Target (Ferredoxin from Gloeobacter): MDGSQPAGSVQDQMWRCIDLCLSAHHMCLATAMHRIELGGEAADLAQVRLLLDCAELCQTHANLMSRQSEFHVRVSPLCAEACNRAATACEMLKDDPQAQACAKACRLASESCEKMTYAGSALGATA

Starting antibody, VH and VL: VH: EVQLQQSGAELVKPGASVKLSCTASGFTDDYDYMHWVKQRPEQGLEWIGRIIPGVSFAKYDPKFQGKATITADTSSNTAYLQLSSLTSEDTAVYYCARDSPMAYWGQGTTLTVSS VL: DIVLTQSQKFMSTSVGDRVSVTCKASQNIGNDLAWYQQKPGQSPKALIYSASTRLSGVPDRFTGSGSGTDFTLTISNVQSEDLAEYFCQQSYGEPLTFGGGTKLEIK

Folding the sequences together gives this model.
């Protein structure tokens, strides 16, 4: 049991995931606009779209968790995937502090979303 | 093991601001919470808020909105609590605590607000 | 805010006794309750989380029980070093809140 819940209950993990997703949401929105302002290759349509999609999924996931919706478990892996891809897109702007901060927010959110997927699966098995 | 070392006692005048610090040693994870808690003898323990240091995402009890500002510097493993517009009601012991639940606590910082 | 009520502000006991500290939540919080010990002049120390899970290094004589709205910290075979104030704390909802505390005196 030590390894499954070292930092607290499922509710504690959910609050952390909510906060990380909200942070990633804000960073993705700000960074999408930042890339447009930079122009050129940074403003590539696919990259900007990815950030906007990630922001929307992060907000949706946070909302579902906040109201304890049963659907949060099904959204969690999708949110994690979007965050990982957004982080990769931001990491490519190596000397850009805004993009690097967004990448970190997205990586942490993705890790938390993955943990929520596992925690939901374990609770389902025991309930 | 995580240990939390808080800054020393403060004696300040009403209306001033103060910034208290809490430095973690040992293993820390940038996405673990750092909490700040206020203790007064007659009021017990009050949760001020918490931060996720890795993304500098802080949330507060509404009672402390505008009074408290929580920040973190991950390069030094230090979290900060800034209190503004100090009054006698801010005289208390302030603790930092890490994780959820609050498994690790600092030694506390005594703040005295006196004219 | 979720209010946690510890109805006994003071309790007195003797070494070797069994005592129970209670905590009542103003709404159902599942098992999202922790217990803390604060000895005189010291910072709080976490004992129990998730209502009944003991943290590493906490003696077996400390037992947490309950769910929903009614929670109990039981100290069996009380020792002189258990002189402390005991607080419950919930993390079900924000803001996080603490009970008012129960001061245990050892005679």
């Amino acid at each position: 049991m030590d390894g499954s819940q070292p930092a607290g209950s499922v509710q504690d993990q959910m609050w952390r995931c909510i906060d990380l997703c909200l942070s990633a949401h804000h960073m993705c929105l700000a960074t999408a606009m930042h890339r447009i302002e930079l122009g050129g290759e940074a403003a590539d349509l696919a990259q900007v779209r990815l950030l906007l999609d990630c922001a929307e999924l992060c907000q949706t996931h946070a909302n579902l968790m906040s109201r304890q919706s049963e659907f949060h478990v099904r959204v969690s892996p999708l949110c994690a995937e979007a965050c990982n891809r957004a982080a990769t897109a931001c990491e490519m702007l190596k000397d850009d502090p805004q993009a690097q901060a967004c990448a970190k927010a997205c990586r942490l959110a993705s890790e938390s979303c993955e943990k929520m997927t596992y925690a939901g699966s374990a609770l389902g098995a025991t309930a | 093991e995580v240990q939390l070392q808080q800054s020393g006692a403060e004696l300040v005048k009403p209306g001033a601001s103060v910034k208290l610090s809490c430095t973690a040693s040992g293993f820390t994870d940038d996405y673990d919470y750092m909490h700040w808690v206020k203790q007064r003898p007659e009021q017990g323990l009050e949760w001020i808020g918490r931060i996720i240091p890795g993304v500098s995402f802080a949330k507060y009890d509404p009672k402390f909105q505008g009074k408290a500002t929580i920040t973190a510097d991950t390069s030094s493993n230090t979290a900060y609590l800034q209190l503004s517009s100090l009054t006698s009601e801010d005289t208390a012991v302030y603790y930092c605590a890490r994780d959820s639940p609050m498994a690790y606590w600092g030694q506390g910082t005594t703040l005295t607000v006196s004219s | 805010d979720i209010v946690l009520t510890q109805s006994q502000k003071f309790m007195s006991t003797s070494v070797g006794d069994r005592v129970s500290v209670t905590c009542k939540a103003s709404q159902n919080i599942g098992n999202d309750l922790a217990w803390y010990q604060q000895k005189p002049g010291q910072s709080p120390k976490a004992l129990i989380y998730s209502a009944s899970t003991r943290l590493s290094g906490v003696p077996d004589r400390f037992t947490g029980s309950g769910s929903g709205t009614d929670f109990t910290l039981t100290i069996s075979n009380v020792q002189s070093e258990d002189l402390a104030e005991y607080f419950c704390q919930q993390s079900y909802g924000e803001p996080l809140t603490f009970g008012g505390g129960t001061k245990l005196e050892i005679k």

Both the structures of the complexes and the judgments about binding came from computer prediction, not from laboratory measurement.

### Candidate 1: VH Y31E, VH A103D, VL L55F

The first candidate combined VH Y31E, VH A103D and VL L55F. Its predicted binding strength seemed higher than that of the starting design, which had served as the first baseline. VH Y31 in CDR-H1 had packed against target R16 and L108 and hydrogen-bonded to K115. E31 instead formed a salt bridge with K115, kept its packing on R16 and added a hydrogen bond from its own backbone to R16, although it also lay near the like-charged E111. VH D103 only grazed target Q5 and P6, and VL F55, like L55 before it, touched nothing steadily. An acidic side chain probably suited the basic K115 and R16, but the three mutations were not separated. This candidate became the baseline.

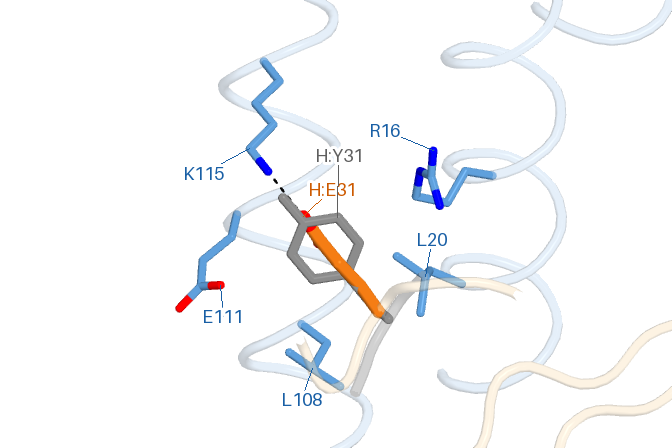
VH Y31E with target residues R16, L20, L108, E111 and K115; the old side chain is gray, the new one orange and the target blue. Here and below, any dashes link polar atoms that lie close in one sampled model; the text follows the consensus of the predictions, so the two can differ.

### Candidate 2: VH D30R, VL S91T

The second candidate carried VH D30R and VL S91T, and its interface with the target was predicted to be far less stable. In the baseline, VH D30 in CDR-H1 made a salt bridge with target K104 and packed on K104 and L108. VL S91 in CDR-L3 hydrogen-bonded to D12 and, through its backbone, to W15. With both changed, the model could no longer place the antibody with confidence. R30 would have set a positive charge against K104, a likely source of repulsion, but the share of each mutation is unknown. The baseline was kept.

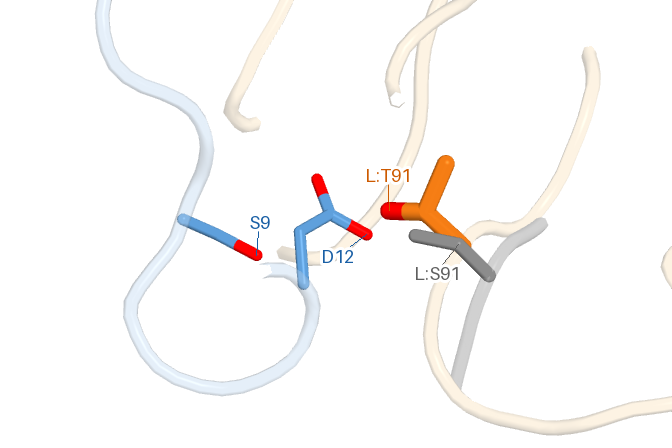
VL S91T laid onto the earlier design's pose, with target residues S9 and D12.

### Candidate 3: VH R50F, VH D99A, VH P101G

This candidate joined VH R50F, VH D99A and VH P101G. Versus the baseline, it was predicted to bind far worse. VH R50 in CDR-H2 had sat at the edge of target W15 and D19. In CDR-H3, D99 had formed a salt bridge with R16, and P101 had lain loosely against G8 and D12. The prediction gave no reliable pose for the triple variant. Losing the positive charge of R50 near D19 may have contributed, but nothing here isolates one mutation from the others. The baseline stayed in place.

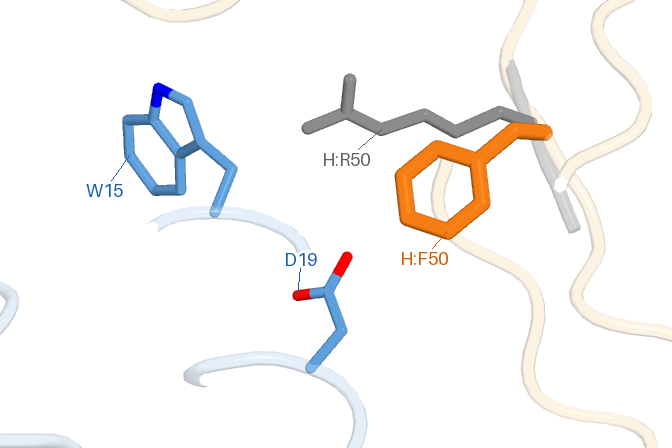
VH R50F laid onto the earlier design's pose, with target residues W15 and D19.

### Candidate 4: VH Y104L, VL S50V, VL F55Y

VH Y104L, VL S50V and VL F55Y were tested together. The expected effect on affinity was close to none. VH L104 shifted from the fringe of target Q5 to that of M1. In CDR-L2, V50 packed on S9 where S50 had only grazed it, and Y55 gained packing on P6. Against these gains, VH D99 lost its salt bridge with R16, and VH D30 lost its packing on L108. New peripheral contacts may simply have offset the losses in VH. The candidate was not carried forward.

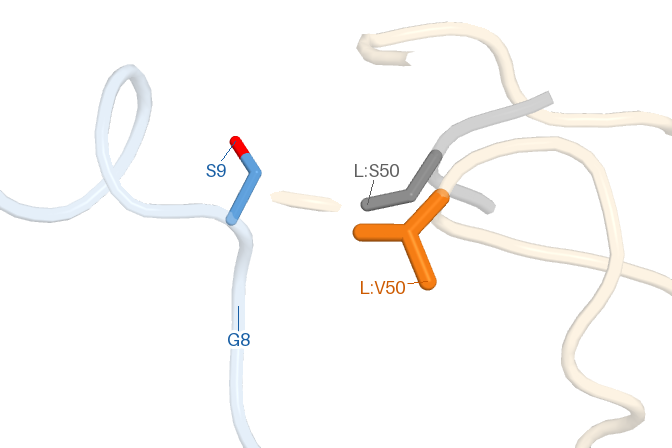
VL S50V with target residues G8 and S9.

### Candidate 5: VL D32H, VL Y92D

VL D32H and VL Y92D together were predicted to weaken binding. VL D32 in CDR-L1 had hydrogen-bonded to target S9 and packed on Q11; H32 kept the packing but lost the hydrogen bond. In CDR-L3, the backbone of Y92 had hydrogen-bonded to W15, whereas D92 merely skirted Q11 and W15. Replacing an aromatic residue with a small, charged one probably left less surface to pack there, though the two mutations cannot be told apart. The baseline was retained.

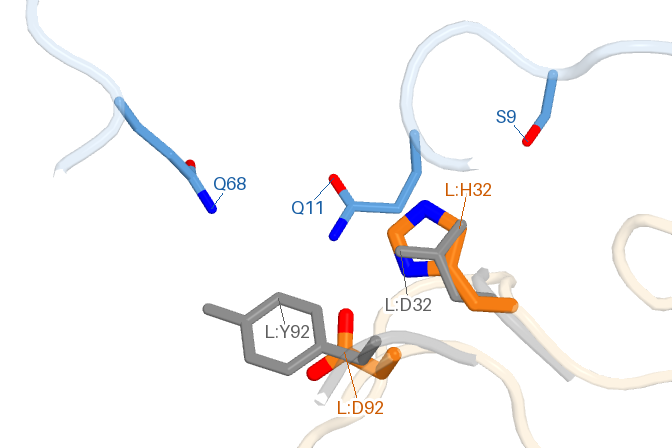
VL D32H and VL Y92D with target residues S9, Q11 and Q68.

### Candidate 6: VH S100T

VH S100T was a single mutation in CDR-H3. Binding-wise, the variant was predicted to be essentially unchanged. S100 had packed on target D12, and T100 did the same. Serine and threonine share a hydroxyl group and differ by one methyl, so the similar result is plausible. The only other shift was that VL D32 now lay near the like-charged D12. The baseline was not replaced.

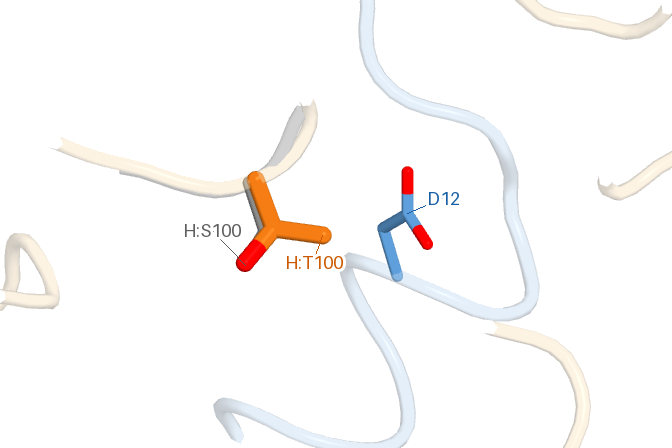
VH S100T with target residue D12.

### Candidate 7: VL S91W

VL S91W stood alone in this candidate. Its predicted binding strength seemed far lower than the baseline's. S91 had hydrogen-bonded to target D12 and, through its backbone, to W15. With W91, no dependable placement of the antibody emerged. Tryptophan is much larger than serine and lacks its hydroxyl, so it probably did not fit the space beside D12. As the only mutation, it accounts for the whole predicted loss. The baseline remained.

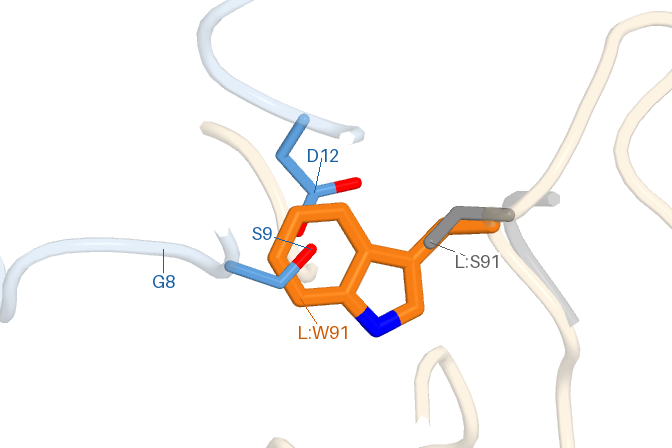
VL S91W laid onto the earlier design's pose, with target residues G8, S9 and D12.

### Candidate 8: VH I52Q, VL S91N

Here VH I52Q was paired with VL S91N, and the interface was predicted to be far less stable than before. VH I52 in CDR-H2 had packed on target L20, while VL S91 had made its hydrogen bonds to D12 and W15. The predicted complex lost its definition once both were altered. Glutamine is polar and a poorer match for L20 than isoleucine, which may have cost some packing, but S91N could equally have been responsible. The baseline was unchanged.

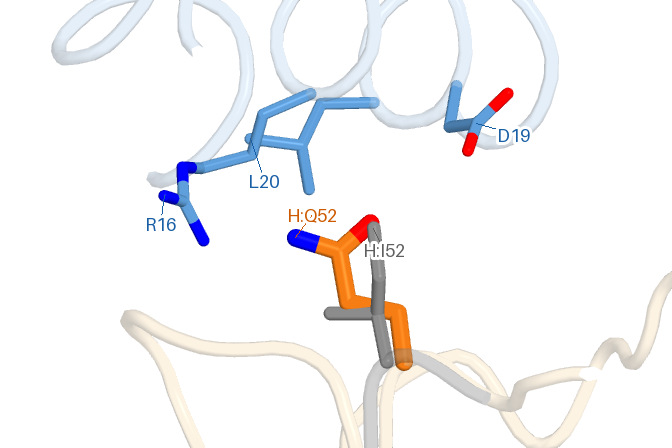
VH I52Q laid onto the earlier design's pose, with target residues R16, D19 and L20.

### Candidate 9: VH R98N, VH D99E

VH R98N and VH D99E were neighbors in CDR-H3. Versus the baseline, the pair was predicted to bind about equally well. Position 98 had no steady contact with the target before or after. D99 had formed a salt bridge with target R16; the longer E99 packed on P6 instead, and the salt bridge was gone. The contacts do not show what made up for that loss, but it suggests that this salt bridge was not indispensable. The candidate was set aside.

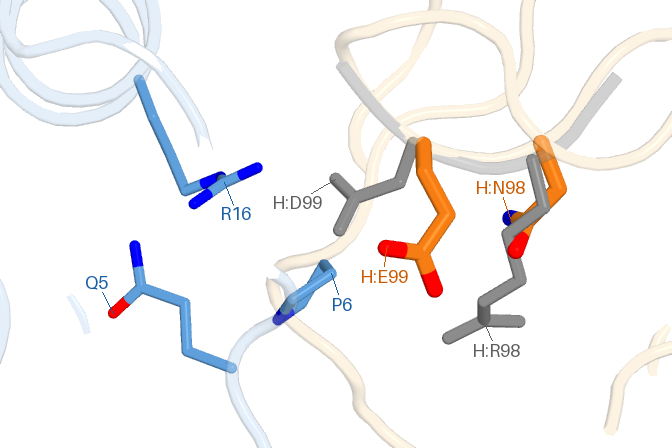
VH R98N and VH D99E with target residues Q5, P6 and R16.

### Candidate 10: VH E31K, VL S91D

This candidate combined VH E31K with VL S91D. The expected effect on affinity was strongly detrimental. VH E31 had held a salt bridge with target K115 and a backbone hydrogen bond to R16, and VL S91 had bonded to D12 and W15. The variant yielded no trustworthy pose. Each mutation probably introduced repulsion, K31 toward K115 and R16, and D91 toward D12, but their contributions cannot be divided. The baseline was kept.

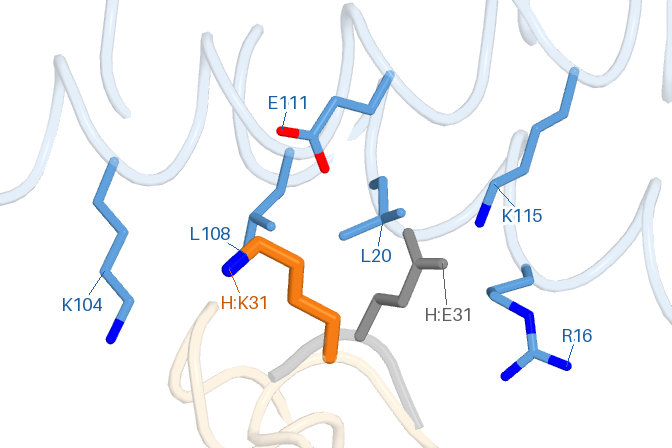
VH E31K laid onto the earlier design's pose, with target residues R16, L20, K104, L108, E111 and K115.

### Candidate 11: VH G54R, VH Y104W, VL Y92P

VH G54R, VH Y104W and VL Y92P were introduced together, and they were predicted to weaken binding severely. VH G54 in CDR-H2 had offered a backbone hydrogen bond to target K104. VH Y104 had only brushed Q5, and the backbone of VL Y92 had bonded to W15. None of these contacts could be traced in the variant, whose pose was uncertain. R54 would have brought a positive charge toward K104, a plausible but unproven cause among three mutations. The baseline was not updated.

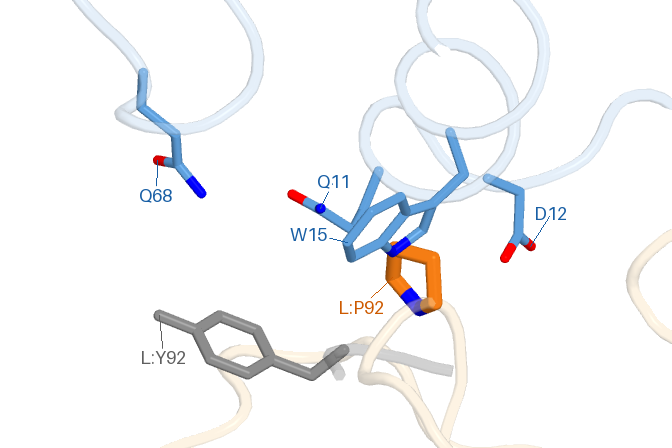
VL Y92P laid onto the earlier design's pose, with target residues Q11, D12, W15 and Q68.

### Candidate 12: VL P95V

VL P95V was a single mutation in CDR-L3. Binding-wise, the variant was predicted to be improved. Neither P95 nor V95 touched the target steadily. Nearby, VL S91 lost its backbone hydrogen bond to target W15, and VL E94 no longer lay close to the like-charged D19. Relief of that repulsion may have helped, but the contacts do not fully explain the gain. This candidate became the new baseline.

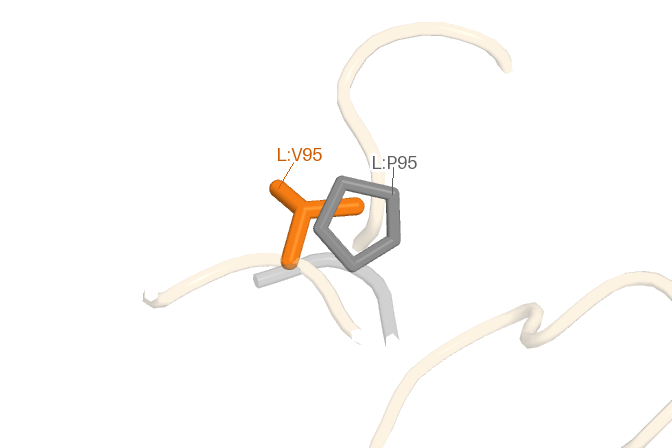
VL P95V, with no target residue close enough to be drawn.

### Candidate 13: VH G54K, VH D99E

VH G54K was combined with VH D99E. Predicted binding strength seemed far lower than the baseline's. VH G54 had hydrogen-bonded to target K104 through its backbone, and D99 had paired with R16; no confident arrangement survived the double change. D99E had appeared in a candidate that held level, so suspicion falls more on K54, whose positive charge would probably repel K104. That comparison used an earlier baseline and a different partner mutation, so it is not proof. The baseline stood.

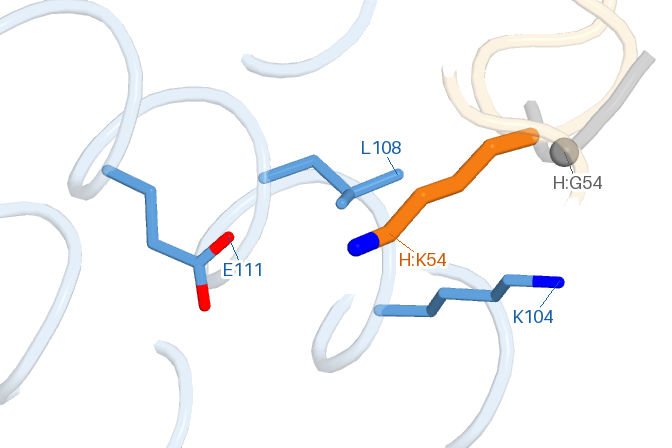
VH G54K laid onto the earlier design's pose, with target residues K104, L108 and E111.

### Candidate 14: VL G30P

VL G30P changed one residue in CDR-L1. The interface was predicted to be about as stable as before. Neither G30 nor P30 made steady contact with the target, which fits the small effect. VL Y92 gained packing on target Q11, without a clear benefit. The baseline was left as it was.

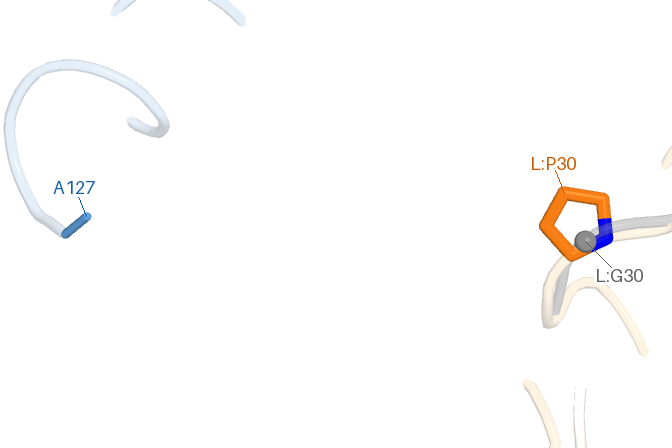
VL G30P with target residue A127.

### Candidate 15: VH G54A, VL D32N

The candidate with VH G54A and VL D32N was predicted to bind better than the baseline. VH A54 lost the backbone hydrogen bond to target K104 and only grazed K104 and L108. VL N32 kept both the hydrogen bond to S9 and the packing on Q11, and VL Y92 gained packing on Q11. N32 has no negative charge to set against nearby D12, which may have helped, but the two mutations were not tested apart. The candidate was carried forward.

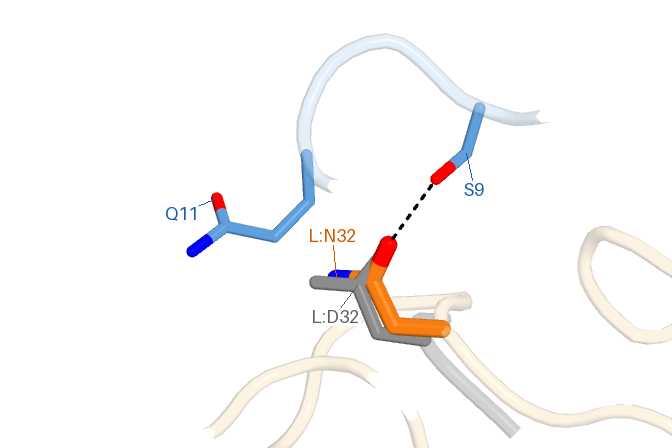
VL D32N with target residues S9 and Q11.

### Final design

The last candidate was the best overall, and it was predicted to bind far better than the starting design. It carried VH Y31E, G54A and A103D with VL D32N, L55F and P95V.

Final antibody, VH and VL: VH: EVQLQQSGAELVKPGASVKLSCTASGFTDDEDYMHWVKQRPEQGLEWIGRIIPAVSFAKYDPKFQGKATITADTSSNTAYLQLSSLTSEDTAVYYCARDSPMDYWGQGTTLTVSS VL: DIVLTQSQKFMSTSVGDRVSVTCKASQNIGNNLAWYQQKPGQSPKALIYSASTRFSGVPDRFTGSGSGTDFTLTISNVQSEDLAEYFCQQSYGEVLTFGGGTKLEIK

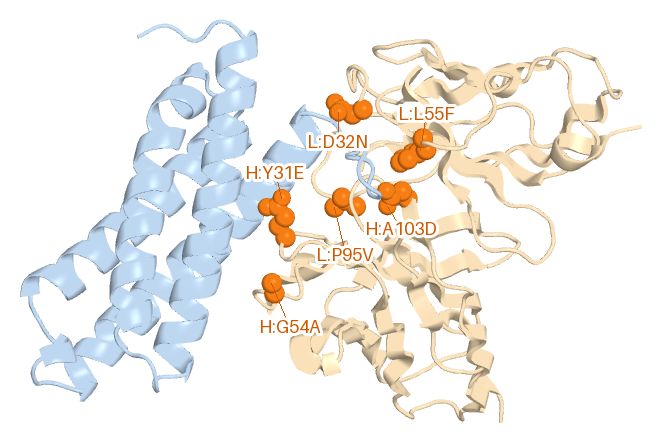
The whole final complex, with the target in pale blue, the antibody in pale orange and the side chains that differ from the start as orange spheres.

### What this target wants from a binder

The predictions favored matching charge to each part of the site. Near target K104, R16 and K115, acidic residues suited CDR-H1: VH D30 and E31 both formed salt bridges there, and the candidates that placed a basic residue at either position fared far worse, though always alongside a change at VL S91. VH 54, also close to K104, seemed to want a small, neutral residue. Alanine was part of an improved pair, while arginine and lysine appeared only in candidates that failed badly. Around target D19, the final model used the basic VH R50 and K59.

VL S91 was the least forgiving position. Threonine, tryptophan, asparagine and aspartate all coincided with large predicted losses, and tryptophan did so alone. A small serine beside D12 is best left intact. At VL 32, a polar residue that can reach S9 without carrying a negative charge looked best, as in D32N. VL Y92 is worth keeping for its contacts with Q11 and W15, since both candidates that replaced it were predicted to be worse.

The greasy patch around L20, L22 and A105 was met by VH I52, V55 and F57. Only I52 was tested, and its change to glutamine came within a failing pair, so keeping these side chains hydrophobic is a cautious recommendation. VH Y33, which contacts W15, R16 and D19, was never varied.

Other positions left more room. VH S100T and VL G30P were each predicted to be neutral, and VH D99E was tolerated once. VL P95V showed that a residue without direct contact can still matter. The main things to avoid are basic residues facing K104 and K115, acidic ones facing D12, and bulk at VL 91.